Mutating an antibody Fv against ribosome-binding factor A

A helical surface that mixes aliphatic side chains with charged ones asks a binder to cover the nonpolar patch without stranding the charges beside it. Ribosome-binding factor A from Bryobacteraceae poses this problem to an antibody Fv. All structures and binding effects here are computed estimates that experiments would have to confirm.

Target sequence: MDPLRTRRVAEKMREELSELIRYESDDPRIHQVEVTEVVVSPDMRQADVLVVLPQKAEERVLALAGLESAKGYLRHQLMQRLELFRMPELRFKSNVGSAQSAPIERLLRRVRRGRPKADPGPLPE

Starting Fv: VH: QVQLVQSGAEVKKPGSSVKVSCKASGGTLYKYYTSWVRQAPGQGLEWMGGIVPEYDFTNYAQKFQGRVTITADESTSTAYMELSSLRSEDTAVYYCARSNIFPAYYNGMDVWGQGTMVTVSS VL: QSVLTQPPSVSGAPGQRVTISCTGGNSNTGKRRYVHWYQQLPGAAPKLLIYGNNKRASGVPDRFSGSQSGTSASLAITGLQADDEADYYCQSNKLNSLKAFFGGGTQLTVL

Folding the sequences together gives this model.
Amino acid sequence: MDPLRTRRVAEKMREELSELIRYESDDPRIHQVEVTEVVVSPDMRQADVLVVLPQKAEERVLALAGLESAKGYLRHQLMQRLELFRMPELRFKSNVGSAQSAPIERLLRRVRRGRPKADPGPLPE
Amino acid sequence: QVQLVQSGAEVKKPGSSVKVSCKASGGTLYKYYTSWVRQAPGQGLEWMGGIVPEYDFTNYAQKFQGRVTITADESTSTAYMELSSLRSEDTAVYYCARSNIFPAYYNGMDVWGQGTMVTVSS
Amino acid sequence: QSVLTQPPSVSGAPGQRVTISCTGGNSNTGKRRYVHWYQQLPGAAPKLLIYGNNKRASGVPDRFSGSQSGTSASLAITGLQADDEADYYCQSNKLNSLKAFFGGGTQLTVL
Repeated sequence: MDPLRTRRVAEKMREELSELIRYESDDPRIHQVEVTEVVVSPDMRQADVLVVLPQKAEERVLALAGLESAKGYLRHQLMQRLELFRMPELRFKSNVGSAQSAPIERLLRRVRRGRPKADPGPLPE
Repeated sequence: QVQLVQSGAEVKKPGSSVKVSCKASGGTLYKYYTSWVRQAPGQGLEWMGGIVPEYDFTNYAQKFQGRVTITADESTSTAYMELSSLRSEDTAVYYCARSNIFPAYYNGMDVWGQGTMVTVSS
Repeated sequence: QSVLTQPPSVSGAPGQRVTISCTGGNSNTGKRRYVHWYQQLPGAAPKLLIYGNNKRASGVPDRFSGSQSGTSASLAITGLQADDEADYYCQSNKLNSLKAFFGGGTQLTVL
């Protein structure tokens, strides 16, 4: 695949996901989630969506559950808005930061076990 | 069809601890919210806390903070609730119950264990 | 502080309709709130009847229904049967939380 085109699609996905999550989702659990980056695999089968999650542990669990519940809706909306014939599978990952993200990394690693592959997260708590 | 099977009845002395188990049969606890709910004789239901093993997340009611510990063993599909510093007021039936947190509605506790009677007496 | 208030008891004759209320005080006007309902037969574990305000759990007859309006939720039971004699609990979570809390329960007597 053309790397420049892949990056352009990824940036457009980031923009559309930010709008969908902030303004168009009915799920209050995800309204505070910020999409920082989207990384699309060269074969267009997977899109890693890097997000900033709420600080409180309970709110992070609810946000992750809400993102997983909304995944199909978001994927469908993106396919329509970007006019793609094949829409990559969405994978939500924490935007890795300081060592104080250890609780988030542990939650994200556990979320991966029954799901498609995700990138390495922050340090465990 | 998942079933939650709990450990047997226990008689305890004040000041001791009790650990009740809750095993999922025909299913898993891993991705689910497993709550512990107790009911004193003739009284209503009281939520004590819960666990989501997949997220390594536990939650406790304020009343039990510091006395209750909820854990899970993924290899055996078993959740545990340990209540310490037992008093006579802790005499109750203790239930485990599973709910699915992924739907936006927060599905209710749709699978319950049979209950474990814990009697605290001198 | 979240409190769910239910009447302590209700009664009805066979074939009649009863309604059990579940009121959350002054909480959550205009906010999404999900209420669940449980039946507890004598000597048994609770059983989910209604989830997400108005959705019936699997195997629950359609004579059981749930509704929510403003600060209040209701469980309605039509065509009362002797086997409906039980305790009924509503349950919700704190806003944006997995912390659950139950109403005090309602004892239904079928006369």

Numbering is sequential along each chain. Antibody residues are marked heavy or light, and the rest are the target's. At the start, heavy Y55 and heavy F57 lie against V61, CDR-H3 hydrogen bonds to R29 and S69, and heavy N59 joins CDR-L3 around E58. Each mutant is compared with its parent, the best design so far.

Heavy E54L replaces a CDR-H2 glutamate that has no steady contact with the target. Predicted affinity rises, and this mutant becomes the parent. The pose shifts, with the leucine resting against R110 and V111 and making a backbone hydrogen bond to R110. A nonpolar side chain probably suits the valine and the aliphatic stem of the arginine.

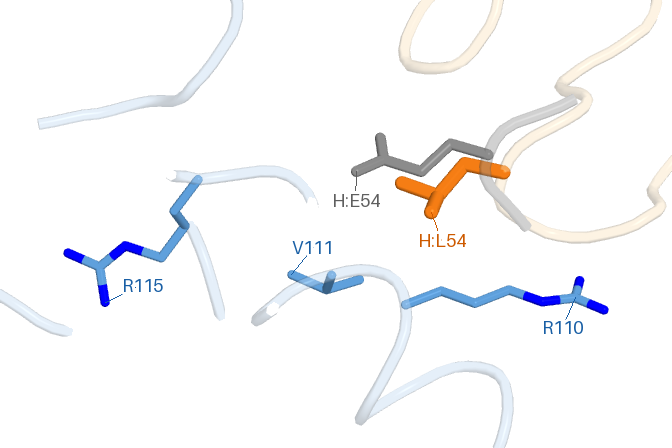
Heavy E54L near R110, V111 and R115, with the old side chain gray, the new one orange and target residues blue. In every panel, a dashed line is a polar contact in that particular model; the text goes by what most predictions agree on, which may be fewer bonds.

Heavy Y55R puts a charge in place of a ring that now lies against V61, L64, L107 and V111. The predicted loss is large, and the parent stays. No reliable pose emerges, so the new contacts are unknown, but a guanidinium group is likely costly to bury among valines and leucines.

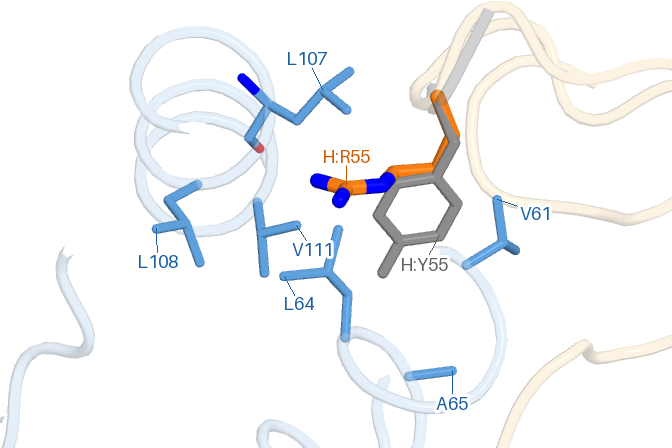
Heavy Y55R laid onto the parent's pose, with V61, L64, L107 and V111.

Heavy N107L changes a CDR-H3 asparagine with no regular partner on the target. Computed binding is about the same, and the mutation is dropped. The leucine finds no partner either, which may explain the indifference.

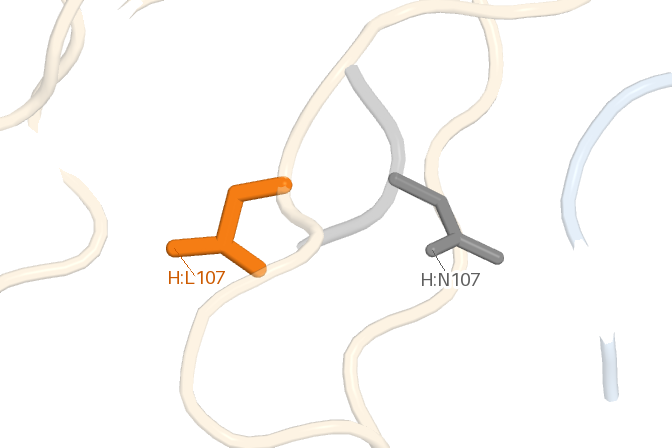
Heavy N107L, with the parent laid onto the new pose and no target residue close enough to draw.

Heavy G108A adds a methyl group to the next residue, which also lacks a steady contact. The mutation is computed to be favorable and is carried forward. The alanine stays off the target, but the pose shifts: heavy K31 and heavy F102 reach P116, and heavy P103 gains a backbone hydrogen bond to R29. The effect looks indirect, perhaps because alanine restricts the loop's conformations.

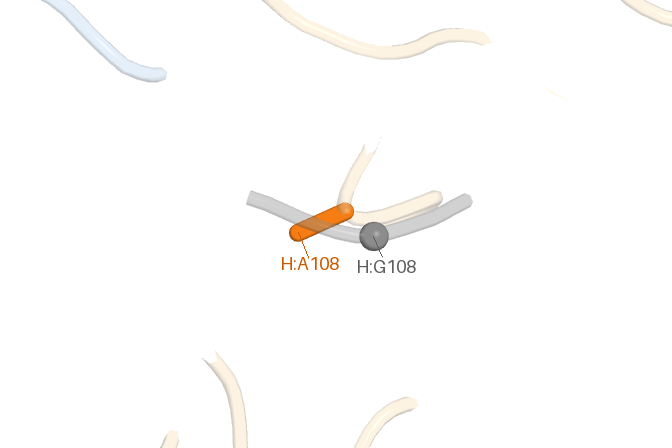
Heavy G108A, with no target residue near enough to show.

Heavy D56E lengthens a CDR-H2 acid that only grazes R110. The predicted effect is neutral, so the parent is unchanged. The glutamate forms salt bridges with R106 and R110 and lies along the latter, while heavy F102 loses P116. That loss, or the cost of desolvating the charges, may offset the new pairing.

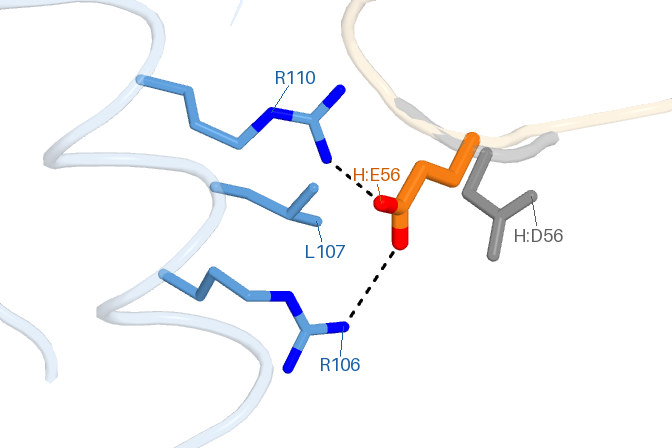
Heavy D56E with target R106, L107 and R110.

Heavy D56E/P103S repeats that mutation and also replaces the CDR-H3 proline that has a backbone hydrogen bond to R29. Computed binding goes up, and both mutations enter the parent. The salt bridges reappear, and the serine keeps the R29 bond while adding one to the backbone of P124. Heavy Y55 now touches A65 and bonds to its backbone, light N96 bonds to the backbone of P28, and heavy I101 leaves A65. Since heavy D56E alone changes little, the more flexible, polar serine probably makes the difference, though it may need the glutamate alongside.

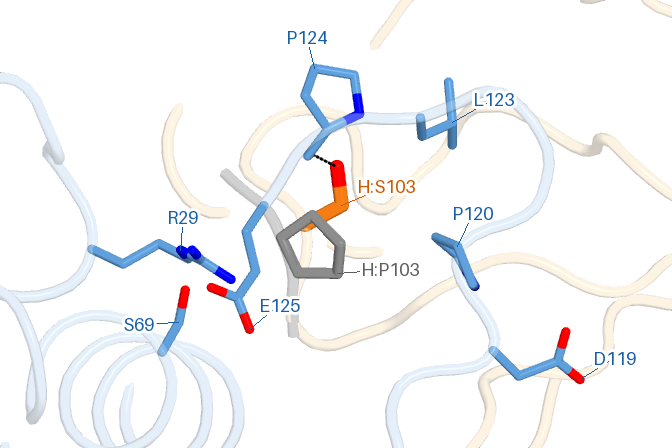
Heavy P103S with R29, S69, L123 and P124 among the surrounding target residues.

Heavy Y106M exchanges the CDR-H3 ring lying on R29 and L62 for a flexible thioether. Predicted affinity falls, and the tyrosine is retained. Methionine reaches the same residues, but the bonds from heavy Y55 to A65 and heavy F102 to R29 disappear, as does the contact of light L95 with P28. The rigid ring may help hold its neighbors in place.

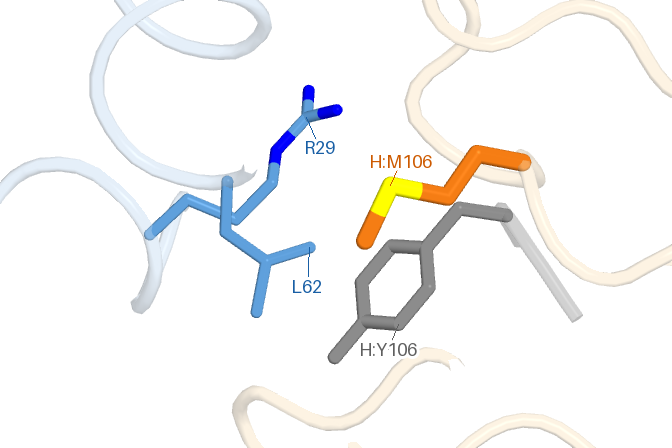
Heavy Y106M between R29 and L62.

Light S97F removes a CDR-L3 serine that hydrogen bonds to E58. There is no clear predicted gain or loss, and the serine stays. The phenylalanine leans against E58, so added packing plausibly makes up for the missing bond.

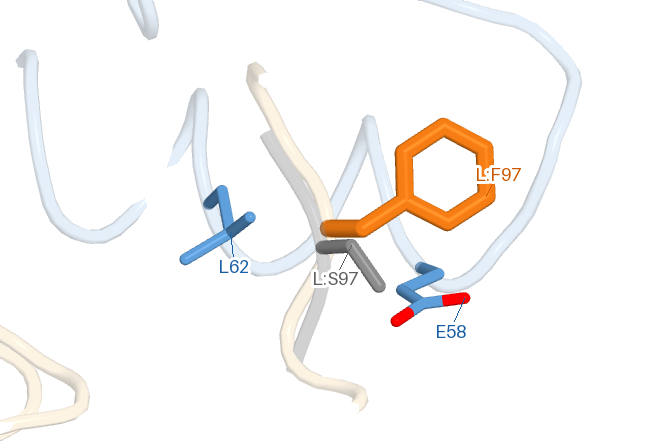
Light S97F with E58 and L62.

Heavy R98Y/light R32H replaces two arginines that brush D119 and D26, respectively. Predicted affinity holds level, and neither mutation is kept. The tyrosine has no steady contact, whereas the histidine hydrogen bonds to D26, backbone included, and sits against D26 and P28. At R110, a salt bridge from heavy E74 appears and the backbone bond from heavy L54 goes. These changes may simply cancel.

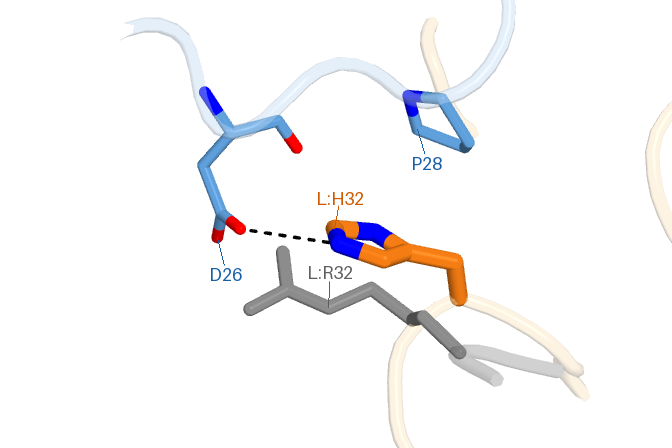
Light R32H beside D26 and P28.

Light S58Y enlarges a CDR-L2 residue at the edge of P122. Computed binding hardly moves, and the parent stands. The ring does settle on the proline, but this contact may be too peripheral to matter.

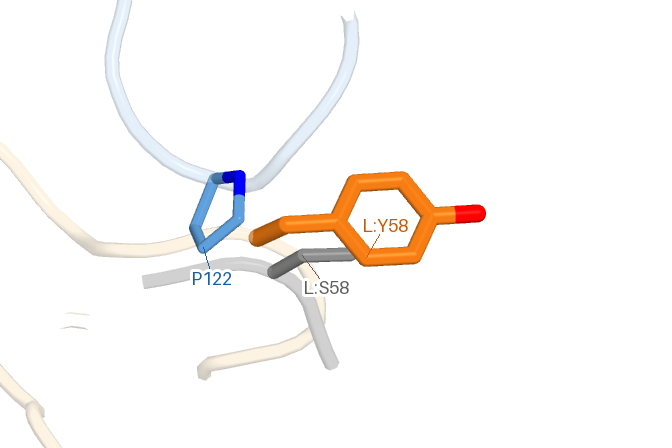
Light S58Y next to P122.

Light Y51M alters a framework tyrosine that rests on L123 and P124. The mutation is computed to be roughly neutral and is set aside. Methionine makes no lasting contact, and heavy D110 also loses P122. Packing against this end of the target seems to contribute little.

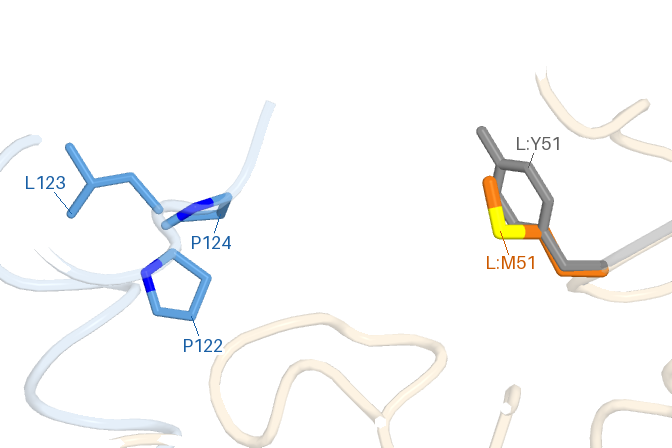
Light Y51M with P122, L123 and P124.

Heavy K31L/Y55I changes two contact residues. The CDR-H1 lysine runs along G114, R115 and P116 and bonds to the G114 backbone, while the tyrosine covers V61, L64, A65 and V111 and bonds to the A65 backbone. The predicted effect is strongly negative, and the pair is discarded. The leucine now touches R110, and the isoleucine meets target V61, P103 and L107. Heavy L54 loses its R110 bond and V111 contact, and heavy E56 no longer lies along R110, although heavy F102 gains V111 and light R32 pairs with D26. A branched side chain may fill the ring's space poorly, but losing the lysine could also be responsible.

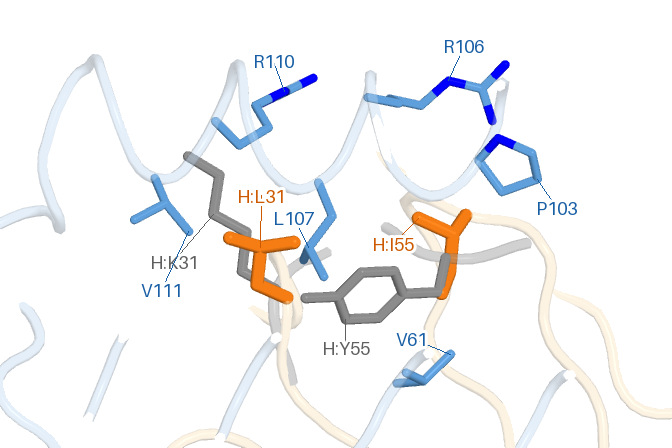
Heavy K31L/Y55I, with the parent laid onto the new pose, near target V61, P103, L107 and R110.

Heavy N59L/Y105L replaces an asparagine that hydrogen bonds to E58 and a tyrosine that skims L123 and P124. Computed binding goes down, so both are left as they were. The leucines make only glancing contact, with E58 and L123 respectively. Heavy F102 loses its backbone bond to R29, while heavy I101 picks up A65 and light L48 picks up P122. Lost hydrogen bonds are a plausible cost, though the two mutations cannot be separated.

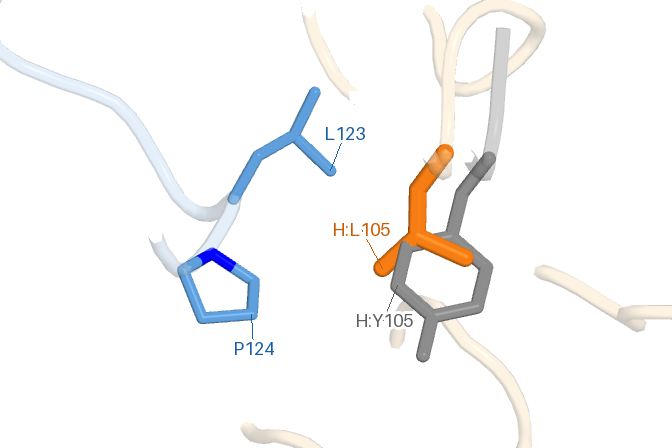
Heavy Y105L with L123 and P124.

Heavy S103P/Y106H restores proline where serine bonds to R29 and P124, and puts histidine in place of the tyrosine on R29 and L62. The result is a predicted loss, and the parent remains. Proline keeps the R29 bond but not the P124 bond, and histidine retains the tyrosine's partners. Heavy I101 regains A65, but the bonds from heavy L54 to R110 and light N96 to P28 vanish, along with the packing of light L98 on E58. Either the returning proline or the smaller ring could account for this.

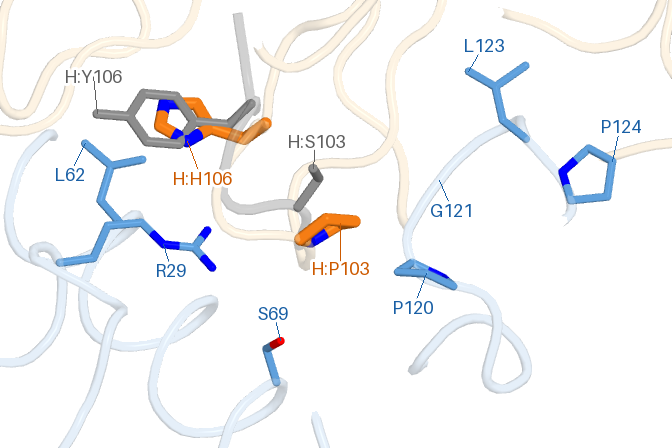
Heavy S103P/Y106H with R29, L62, S69 and P124.

Heavy Y55F/light Y51R removes the hydroxyl from the tyrosine that sits in the aliphatic patch and bonds to A65, and replaces the framework ring on L123 and P124. Predicted affinity is essentially unchanged, and the pair is not adopted. Phenylalanine covers V61, L64, L107 and V111 without the A65 bond, and arginine forms a salt bridge with D119. Heavy L54 loses V111, heavy D110 loses P122, and light K99 loses a backbone bond to E58. The ring at heavy 55 appears to matter more than its hydroxyl, unless the salt bridge masks a cost.

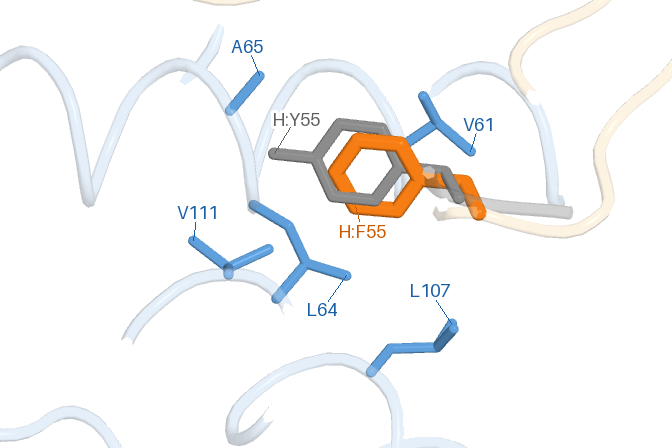
Heavy Y55F among V61, L64, A65, L107 and V111.

Heavy Y106E introduces an acid where the ring spans R29 and L62. It is computed to be unfavorable and is not kept. Glutamate holds on to L62 but loses R29 despite their opposite charges, while light R32 gains contact with P28. Taken with the methionine and histidine mutants, this suggests that the spot suits a broad aromatic face.

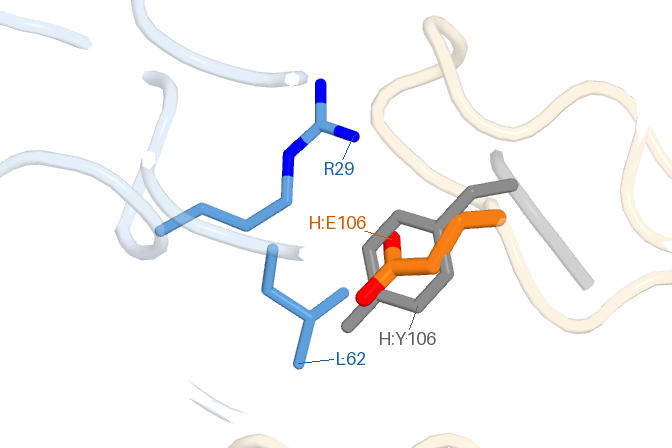
Heavy Y106E with R29 and L62.

The best design overall carries heavy E54L/D56E/P103S/G108A and an unchanged light chain. Its predicted gain over the start is large, with moderate confidence in the modelled interface.

Final Fv: VH: QVQLVQSGAEVKKPGSSVKVSCKASGGTLYKYYTSWVRQAPGQGLEWMGGIVPLYEFTNYAQKFQGRVTITADESTSTAYMELSSLRSEDTAVYYCARSNIFSAYYNAMDVWGQGTMVTVSS VL: QSVLTQPPSVSGAPGQRVTISCTGGNSNTGKRRYVHWYQQLPGAAPKLLIYGNNKRASGVPDRFSGSQSGTSASLAITGLQADDEADYYCQSNKLNSLKAFFGGGTQLTVL

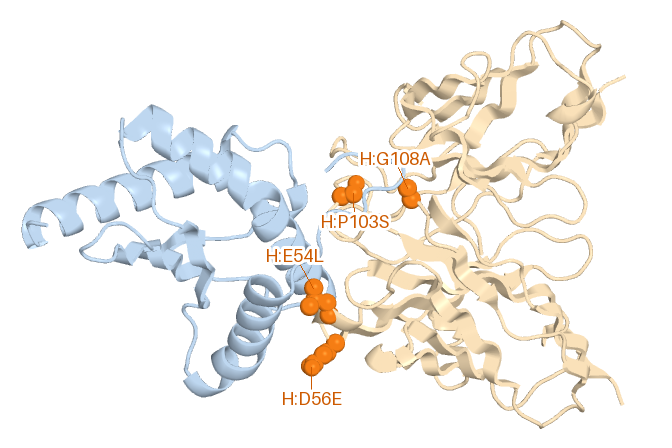
The whole final complex, with the target pale blue, the binder pale orange and the mutated side chains as orange spheres.

The predictions favor a binder that covers the target's aliphatic patch with CDR-H2. That means an aromatic ring at heavy 55 against V61, L64 and V111, with leucine at heavy 54 beside R110 and V111. Heavy F57 extends this cover, though it is never varied. Glutamate at heavy 56 reaches R106 and R110 but brings no predicted gain alone. In CDR-H3, the models favor backbone hydrogen bonds to R29, tyrosine at heavy 106 across R29 and L62, serine at heavy 103 in company with heavy E56, and alanine over glycine at heavy 108. Heavy N59 and CDR-L3 supply polar partners for E58, and heavy K31 lies along G114 to P116.

The predictions argue against arginine at heavy 55 and against giving up the tyrosine at heavy 106. Leucine at heavy 31, 59 or 105 and isoleucine at heavy 55 are also suspect, though each is seen only in a double mutant. Adding or removing light-chain packing around P122 to P124 leaves computed binding about where it was, so a new contact alone is a poor reason to keep a mutation.